# Editing a nanobody against an HxlR-family regulator

The target is a DNA-binding transcriptional regulator of the HxlR family, from Bacillota. The site is a mostly helical surface that mixes charged, polar and nonpolar side chains.

The target sequence, which may be one domain of the protein: MAKKKSEFENPYEEKCSIVYAMSLIGAKWKIPVLWHLAHYEILHYNELKRHLKGVTNTVLTRCLRELEQDSIVLRKSDGSVPPSVTYELTDLGKELIPALNGLYKWGDDHKTNASKI

The starting nanobody (VHH): EVQLLESGGGEVQPGGSLRLSCAASGFEFRFYGMSWYRQAPGKQREWVSIIQSFGSTDYAESVKGRFTISRDNAKNTLYLQMSSLRAEDTAVYYCARGPMIYIPNPSEDAMDYWGQGTLVTVKP

The two are predicted to dock like this:
């Protein structure tokens, strides 16, 4: 009989969960930072920079500050003299990793097929 | 401290079934990939199966269709359901923790913590 039309929501006008997630981690260097902190667990600034070929100090510092402001990354001093600063994922940051692993697998599967013949 | 404790091994007849468990503690289990390995007498340890933090699974060719890996993140427990068991499945079975990030082709040295193993014996 009567059917209800389903309105497809505009993801940029609603707080679409995917758009929200990308607002936190979608900038160029944020996912690479998260990936390396998930893999190595704790890194100093210069260690992280060495892993991220091509990033400038200005860009990396801003990236880490924004991730810290969003409670995704934790910045710690280890109490040494002189102080040593490390970065690691918060529990909130770790919760992103299973989703990123799924995305990684999709990318890995499809980039290989794109190179076929 | 990370601990992995396997259980559920035992003696079964050919064609039988067994369920292995691995109780995990000392880390946030739900974020890590987990694997089963096995070592038969006189042989090198070999990979059996992996389950990723996001739930994707893969199996060694020799066990596909017969073994099912699963996890219960609420109980911090990894499982291996083994069916249609054969004599060549006789081995000590090990639980191993992989990294948080996805590893497409896991190697033994990507596993950073191991259980002590549980023996599975398939007899006539």
């Amino acid at each position: 009989m009567a059917k209800k039309k389903s309105e497809f929501e505009n993801p940029y006008e609603e707080k679409c969960s995917i758009v929200y997630a990308m607002s936190l981690i979608g900038a160029k260097w944020k996912i690479p930072v998260l990936w390396h902190l998930a893999h190595y667990e704790i890194l100093h600034y210069n260690e992280l920079k060495r892993h991220l070929k091509g990033v400038t100090n200005t860009v990396l510092t801003r990236c880490l500050r924004e991730l810290e402001q969003d409670s995704i990354v934790l910045r710690k001093s280890d109490g040494s003299v002189p102080p040593s600063v490390t970065y690691e994922l918060t529990d909130l940051g770790k919760e992103l990793i299973p989703a990123l692993n799924g995305l990684y697998k999709w990318g890995d599967d499809h980039k290989t097929n794109a190179s076929k013949i | 401290e990370v601990q992995l404790l396997e259980s559920g091994g035992g003696e079964v007849q050919p064609g039988g079934s067994l369920r292995l468990s691995c109780a995990a503690s000392g880390f946030e289990f739900r974020f890590y990939g987990m694997s089963w390995y096995r070592q038969a007498p006189g042989k090198q340890r070999e990979w059996v199966s992996i389950i990723q933090s996001f739930g994707s699974t893969d199996y060694a060719e020799s066990v596909k269709g017969r073994f099912t890996i699963s996890r219960d993140n609420a109980k911090n427990t990894l499982y291996l359901q083994m069916s249609s068991l054969r004599a060549e499945d006789t081995a000590v079975y090990y639980c191993a923790r992989g990294p948080m990030i996805y590893i497409p082709n896991p190697s033994e040295d990507a596993m950073d913590y191991w259980g002590q193993g549980t023996l599975v014996t398939v007899k006539p």

Residues are numbered sequentially along each chain, not by an antibody scheme. The target's helices contribute W35, A38, H39, D91, K94, E95, I97, P98, N101, Y104 and K105 to the site, with L89 on a strand and E41 in a loop.

Every structure here, and every gain, loss or neutral effect, is computed rather than measured. Each step makes one edit to the current lead, the best design so far, beginning with the starting nanobody.

## 1. Y102W

What happens when Y102 in the binder's CDR3 becomes tryptophan?

The variant is predicted to bind more weakly and is set aside. Tyrosine lies against target N101, Y104 and K105, and its backbone hydrogen-bonds to that asparagine. The tryptophan variant cannot be placed reliably, so a poor fit of the larger ring is only a guess.

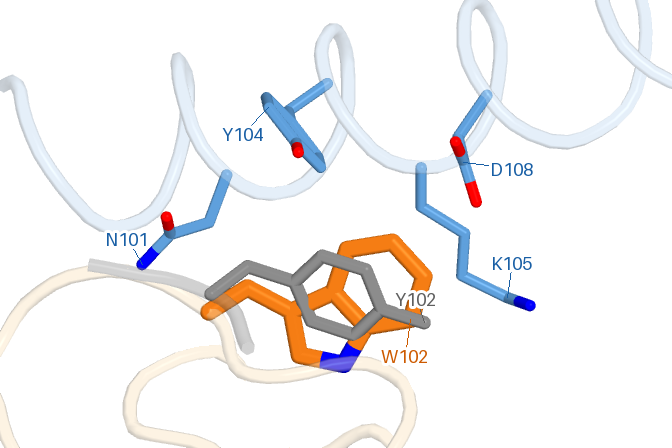
Y102W beside target N101, Y104, K105 and D108, with the old side chain gray, the new one orange and target residues blue. Here and below, any dashes link polar atoms that lie close in one sampled model; the text counts only contacts that most of the models share.

## 2. F54S

How does the binder fare with serine replacing F54 in CDR2?

The edit is predicted to be neutral, and F54 stays. Phenylalanine covers target P98, N101, G102 and K105, whereas serine reaches only P98. Elsewhere, binder M100 gains contact with target E41. The ring apparently contributes little overall, despite the surface it covers.

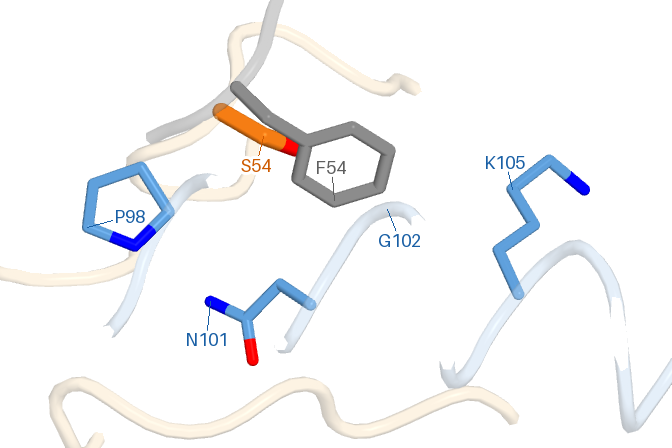
F54S with target P98, N101, G102 and K105.

## 3. Y102S

What if the binder's Y102 in CDR3 becomes serine?

The modelled interaction gets weaker, so tyrosine remains. No dependable bound structure emerges, but serine is probably too small to replace a ring resting on target N101, Y104 and K105.

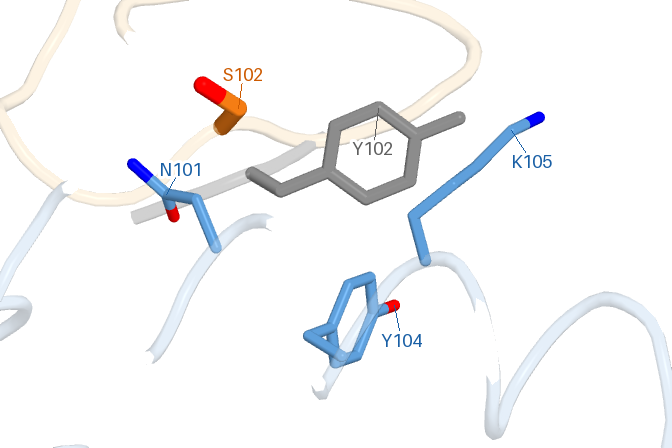
Y102S near target N101, Y104 and K105.

## 4. I101N

What does asparagine do in place of the binder's I101 in CDR3?

This design is predicted to bind more tightly and becomes the current lead. Like isoleucine, asparagine sits against target W35, A38 and H39, but it also hydrogen-bonds to H39. Its similar size and polar amide plausibly let it fill the same space while pairing with the histidine.

Nearby, binder M100 gains a backbone-to-backbone hydrogen bond with target A38, and binder Y32 and P99 settle against target E41 and H39, respectively. Binder F54 loses contact with target P98.

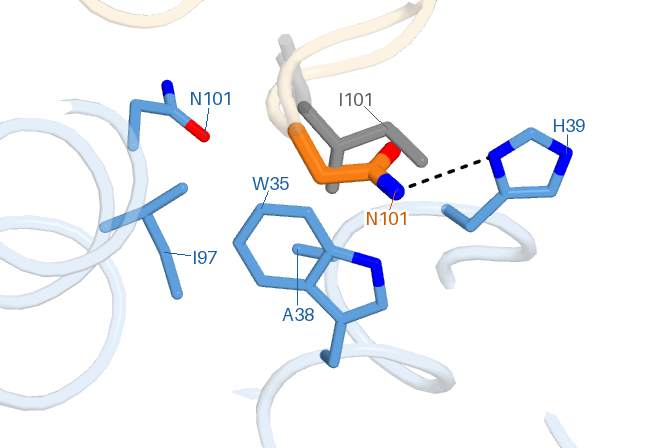
Binder edit I101N among target W35, A38, H39, I97 and N101.

## 5. F31L

How does leucine compare with the binder's F31 in CDR1?

Leucine is predicted to be deleterious and is not kept. Phenylalanine spans target K94 and E95, but leucine touches only K94. Binder E28 also loses its salt bridge to target K94 and ends up near the similarly charged E95. Reduced coverage and charge repulsion may both contribute.

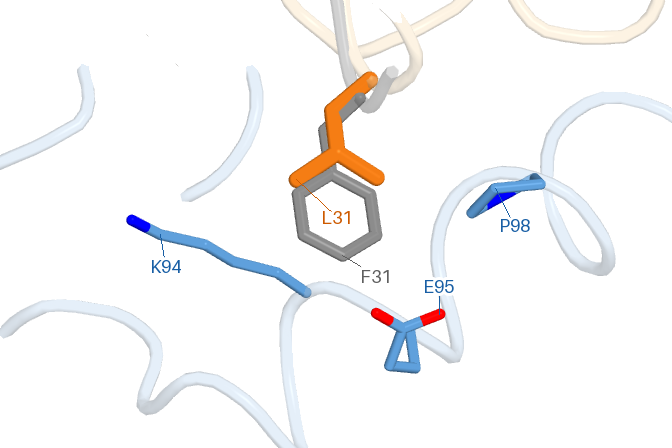
F31L alongside target K94, E95 and P98.

## 6. N101G

What follows from changing the binder's N101 in CDR3 to glycine?

The modelled interaction gets much weaker, and asparagine stays. The variant's position on the target is uncertain. Glycine has no side chain to rest on target W35, A38 and H39 or to hydrogen-bond with H39, and its flexibility may also loosen the loop.

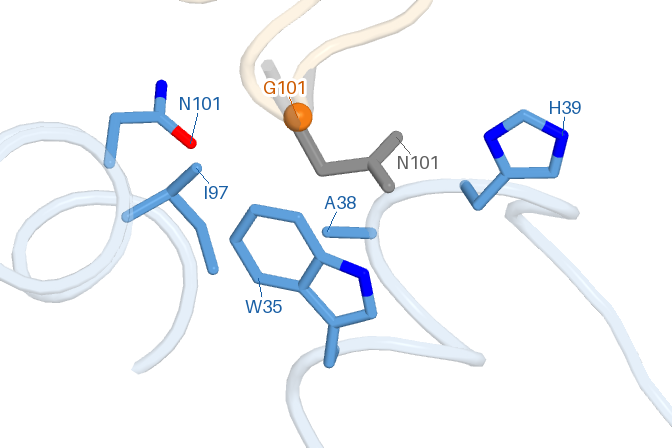
Binder edit N101G with target W35, A38, H39, I97 and N101.

## 7. Y32Q

What is the effect of glutamine at the binder's Y32 in CDR1?

The variant is predicted to bind far more weakly and is dropped. Tyrosine both leans on target E41 and hydrogen-bonds to it, while glutamine makes no lasting contact with the target. Glutamine can donate hydrogen bonds too, so the rigid ring probably matters for holding a donor within reach of the carboxylate.

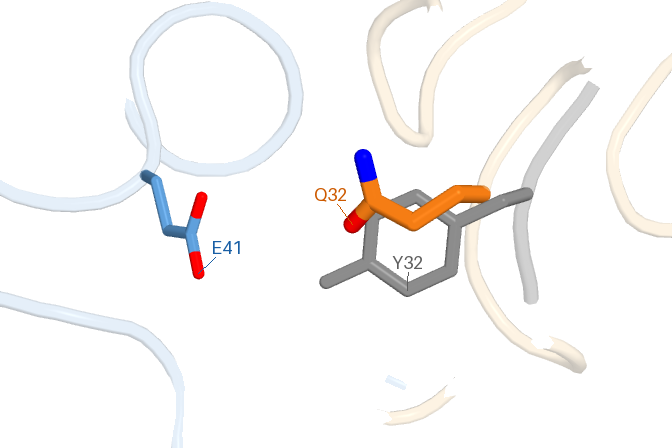
Y32Q next to target E41.

## 8. M100L

How does the design respond when binder M100 in CDR3 becomes leucine?

The edit is predicted to be deleterious, leaving methionine in place. Local contacts do not explain this: both residues touch target A38 and K94 and make backbone hydrogen bonds to target A38 and N101.

The losses lie elsewhere. Binder E28 gives up its salt bridge to target K94, binder Y32 its packing against target E41, and binder S53 its hydrogen bond to target N101, although binder F54 regains target P98. Branched leucine may seat the loops differently than flexible methionine does.

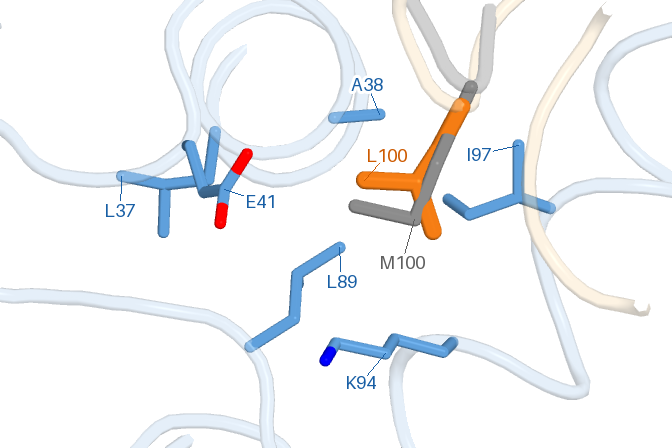
M100L amid target L37, A38, E41, L89, K94 and I97.

## 9. F54D

What does aspartate do at the binder's F54 in CDR2?

The modelled interaction gets stronger, and F54D joins I101N in the current lead. Phenylalanine simply rests against target N101 and K105. Aspartate touches target P98 and N101, hydrogen-bonds to that asparagine and forms a salt bridge with K105.

Binder S53 and the backbone of binder M100 lose their hydrogen bonds to target N101. Since serine is neutral in step 2, the benefit probably comes from the carboxylate's polar pairing rather than from removing the ring.

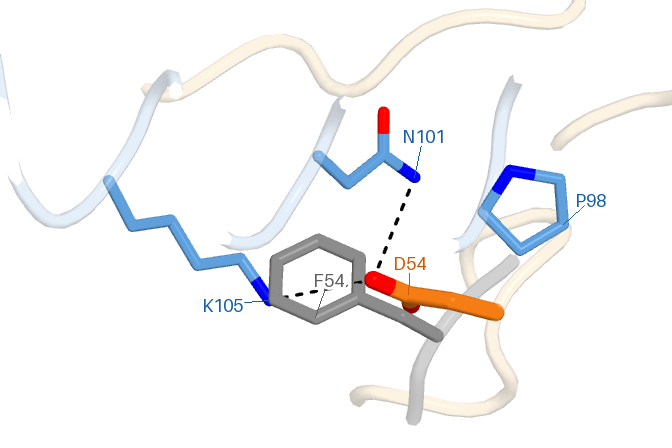
F54D beside target P98, N101 and K105.

## 10. S56D

What happens if binder S56, also in CDR2, becomes aspartate?

Predicted binding is about unchanged, so serine is retained. Serine only grazes target K105, whereas aspartate lies against it and forms a salt bridge. That lysine already pairs with binder D54, so another acid may gain too little to outweigh the cost of shedding water.

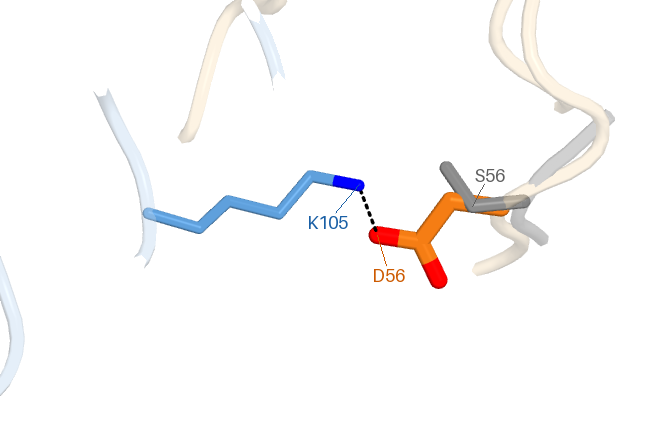
S56D with target K105.

## 11. P99M

How does methionine fare in place of the binder's P99 in CDR3?

The design is predicted to bind more weakly, and proline stays. Either residue contacts target H39. With methionine, however, neighbouring binder M100 loses its backbone hydrogen bond to target A38. The hydrogen bond from binder D54 to target N101 also goes, as does the salt bridge from binder E28 to target K94. Proline's restricted backbone may hold CDR3 in a shape that suits the site.

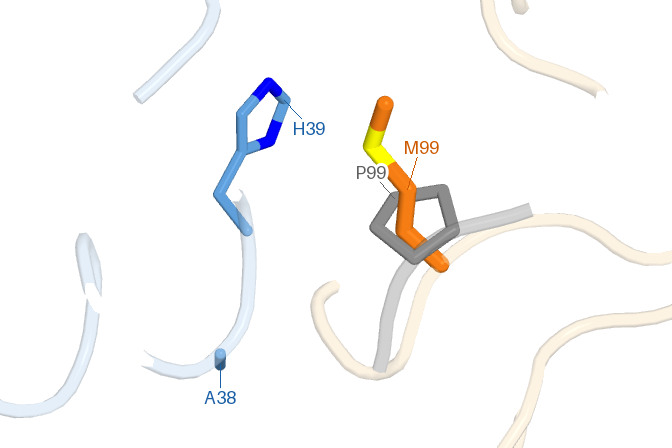
P99M near target A38 and H39.

## 12. F31R

What comes of putting arginine at the binder's F31 in CDR1?

The edit is predicted to be neutral and is not carried forward. Arginine keeps the contact with target K94 and replaces packing against E95 with a salt bridge. Meanwhile, binder E28 loses its bridge to target K94, and binder D54 loses its contact with target P98 and its hydrogen bond to target N101.

These changes may cancel. Unlike leucine, both phenylalanine and arginine engage target E95, which suggests that reaching it matters.

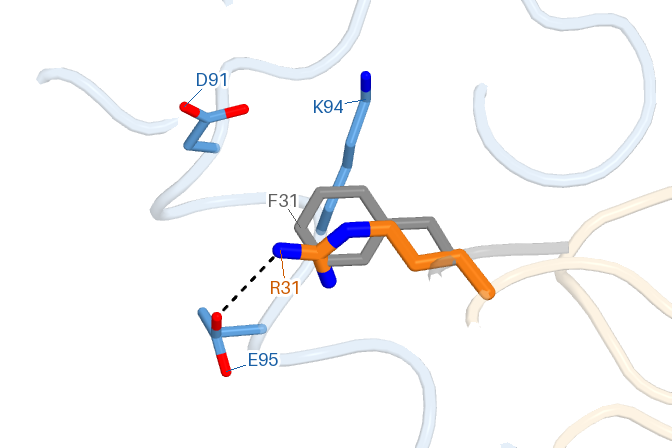
F31R alongside target D91, K94 and E95.

## 13. F29V

What is the result of changing binder F29 in CDR1 to valine?

The edit is predicted to be beneficial and enters the current lead. Neither side chain contacts the target consistently, so direct contacts offer no explanation. Binder S53 recovers its hydrogen bond to target N101, while binder E28 loses its salt bridge to target K94 and binder P104 leaves target Y104. The smaller residue might act indirectly, by changing how CDR1 sits on the nanobody.

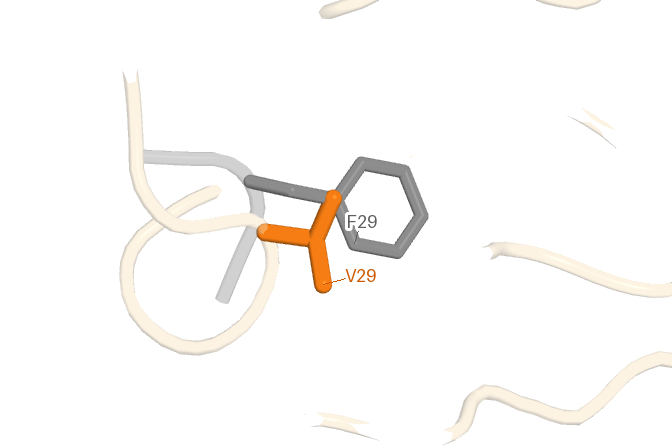
F29V, with no target residue close enough to be drawn.

## 14. S53P

How does proline compare with the binder's S53 in CDR2?

With proline the modelled interaction gets weaker, so serine remains. Serine hydrogen-bonds to target N101, whereas proline merely brushes target P98. Adjacent binder D54 also loses its packing against both residues and its hydrogen bond to the asparagine. Proline has no hydrogen-bond donor and constrains the backbone, which probably displaces its neighbour as well.

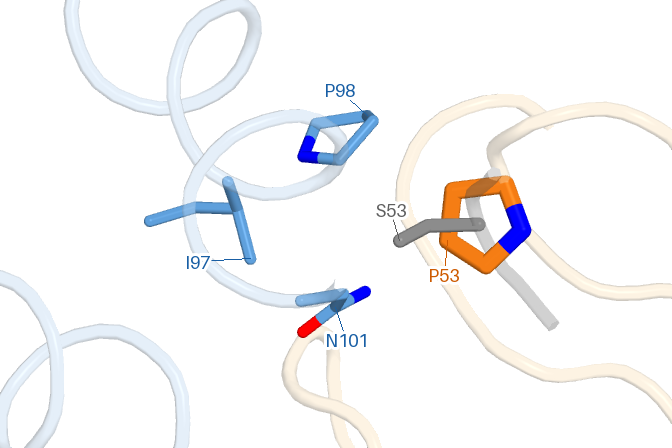
S53P with target I97, P98 and N101.

## 15. M100Y

What if the binder's M100 in CDR3 becomes tyrosine?

This variant is predicted to bind more weakly and is discarded. Tyrosine keeps methionine's backbone bond to target A38 and its contacts with A38, E41 and K94. It also reaches target L89 and I97 and hydrogen-bonds to E41 and K94, while binder Y32 stops packing against target E41.

The contacts do not readily explain the result. Both M100L and M100Y disturb binder Y32, hinting that methionine fits better alongside that ring.

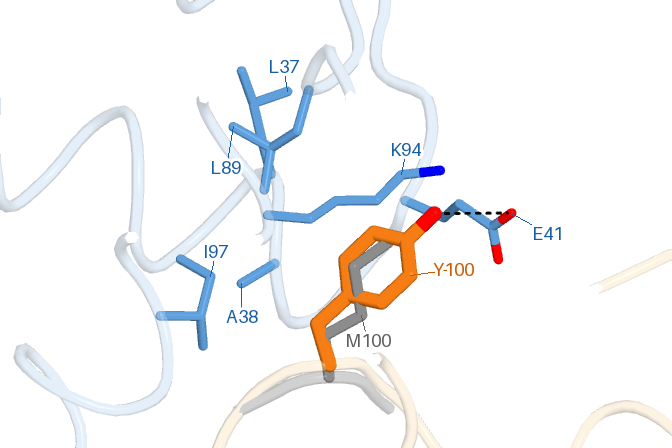
M100Y among target L37, A38, E41, L89, K94 and I97.

## 16. N101F

What does phenylalanine do at the binder's N101 in CDR3?

It is predicted to be strongly deleterious, and the current lead stands. The ring touches target W35 and H39 but lacks asparagine's contact with A38 and hydrogen bond to H39. Binder Y32 also loses its hold on target E41, and binder S53 its bond to target N101. The ring is probably too bulky here, shifting the other loops away from their partners.

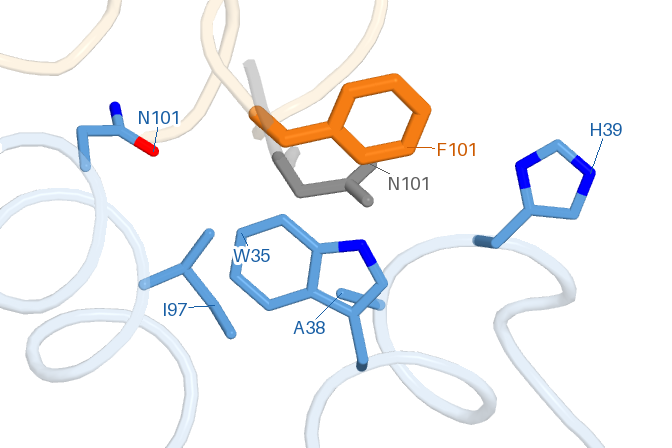
Binder edit N101F beside target W35, A38, H39, I97 and N101.

## 17. Y102T

How does the binder fare with threonine replacing Y102 in CDR3?

The modelled interaction gets weaker, so tyrosine is kept. Threonine retains the packing and backbone bond with target N101 and adds a hydrogen bond to it, but misses target Y104 and K105. Binder D54 also loses its interactions with target N101 and K105. Together with the serine and tryptophan results, this suggests that the surface suits a ring of tyrosine's size.

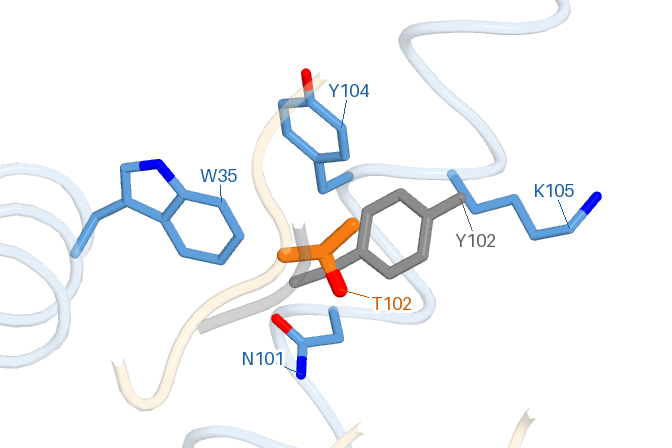
Y102T near target W35, N101, Y104 and K105.

## 18. D54S

What happens when the binder's D54 in CDR2 becomes serine?

The variant is predicted to bind more weakly, and aspartate stays. Serine touches only target P98, giving up the packing and hydrogen bond with target N101 and the salt bridge with K105. This agrees with steps 2 and 9: the carboxylate appears to supply what neither serine nor phenylalanine can.

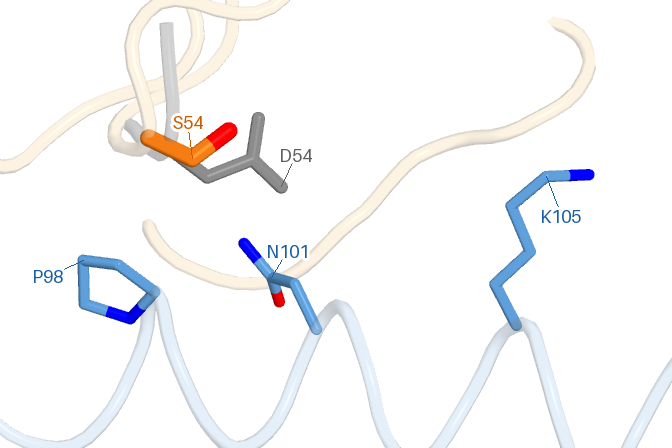
D54S with target P98, N101 and K105.

## The resulting design

The best design carries F29V, F54D and I101N. It is predicted to bind much more tightly than the starting nanobody, and its interface is modelled with confidence.

Its sequence: EVQLLESGGGEVQPGGSLRLSCAASGFEVRFYGMSWYRQAPGKQREWVSIIQSDGSTDYAESVKGRFTISRDNAKNTLYLQMSSLRAEDTAVYYCARGPMNYIPNPSEDAMDYWGQGTLVTVKP

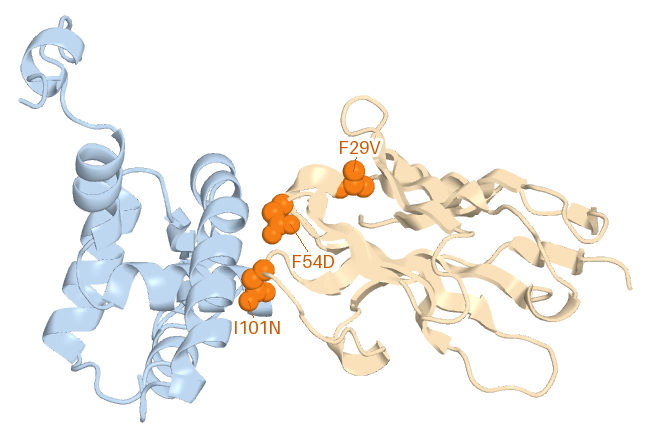
The whole final complex, with the target pale blue, the binder pale orange and side chains that differ from the start as orange spheres.

## What this target wants from a binder

The predictions depend most sharply on binder positions 101 and 32. They favor a compact, polar asparagine at 101, fitting against target W35 and A38 and hydrogen-bonding to H39, and a tyrosine at 32 that reaches target E41. In CDR2 they favor serine at 53 and aspartate at 54, facing target N101 and K105.

Around these, the models prefer binder P99, an unbranched M100, and Y102 lying across target Y104 and K105. Binder position 31 accepts phenylalanine or arginine, both of which span target K94 and E95. Valine is favored over phenylalanine at binder position 29, apparently indirectly.

The predictions argue most against glycine or phenylalanine at binder position 101 and glutamine at 32. They also disfavor proline at 53, leucine at 31, and shrinking or enlarging Y102. Extra contacts, as with S56D and M100Y, do not by themselves bring tighter predicted binding, so each edit is best judged together with its effects on the neighbouring loops.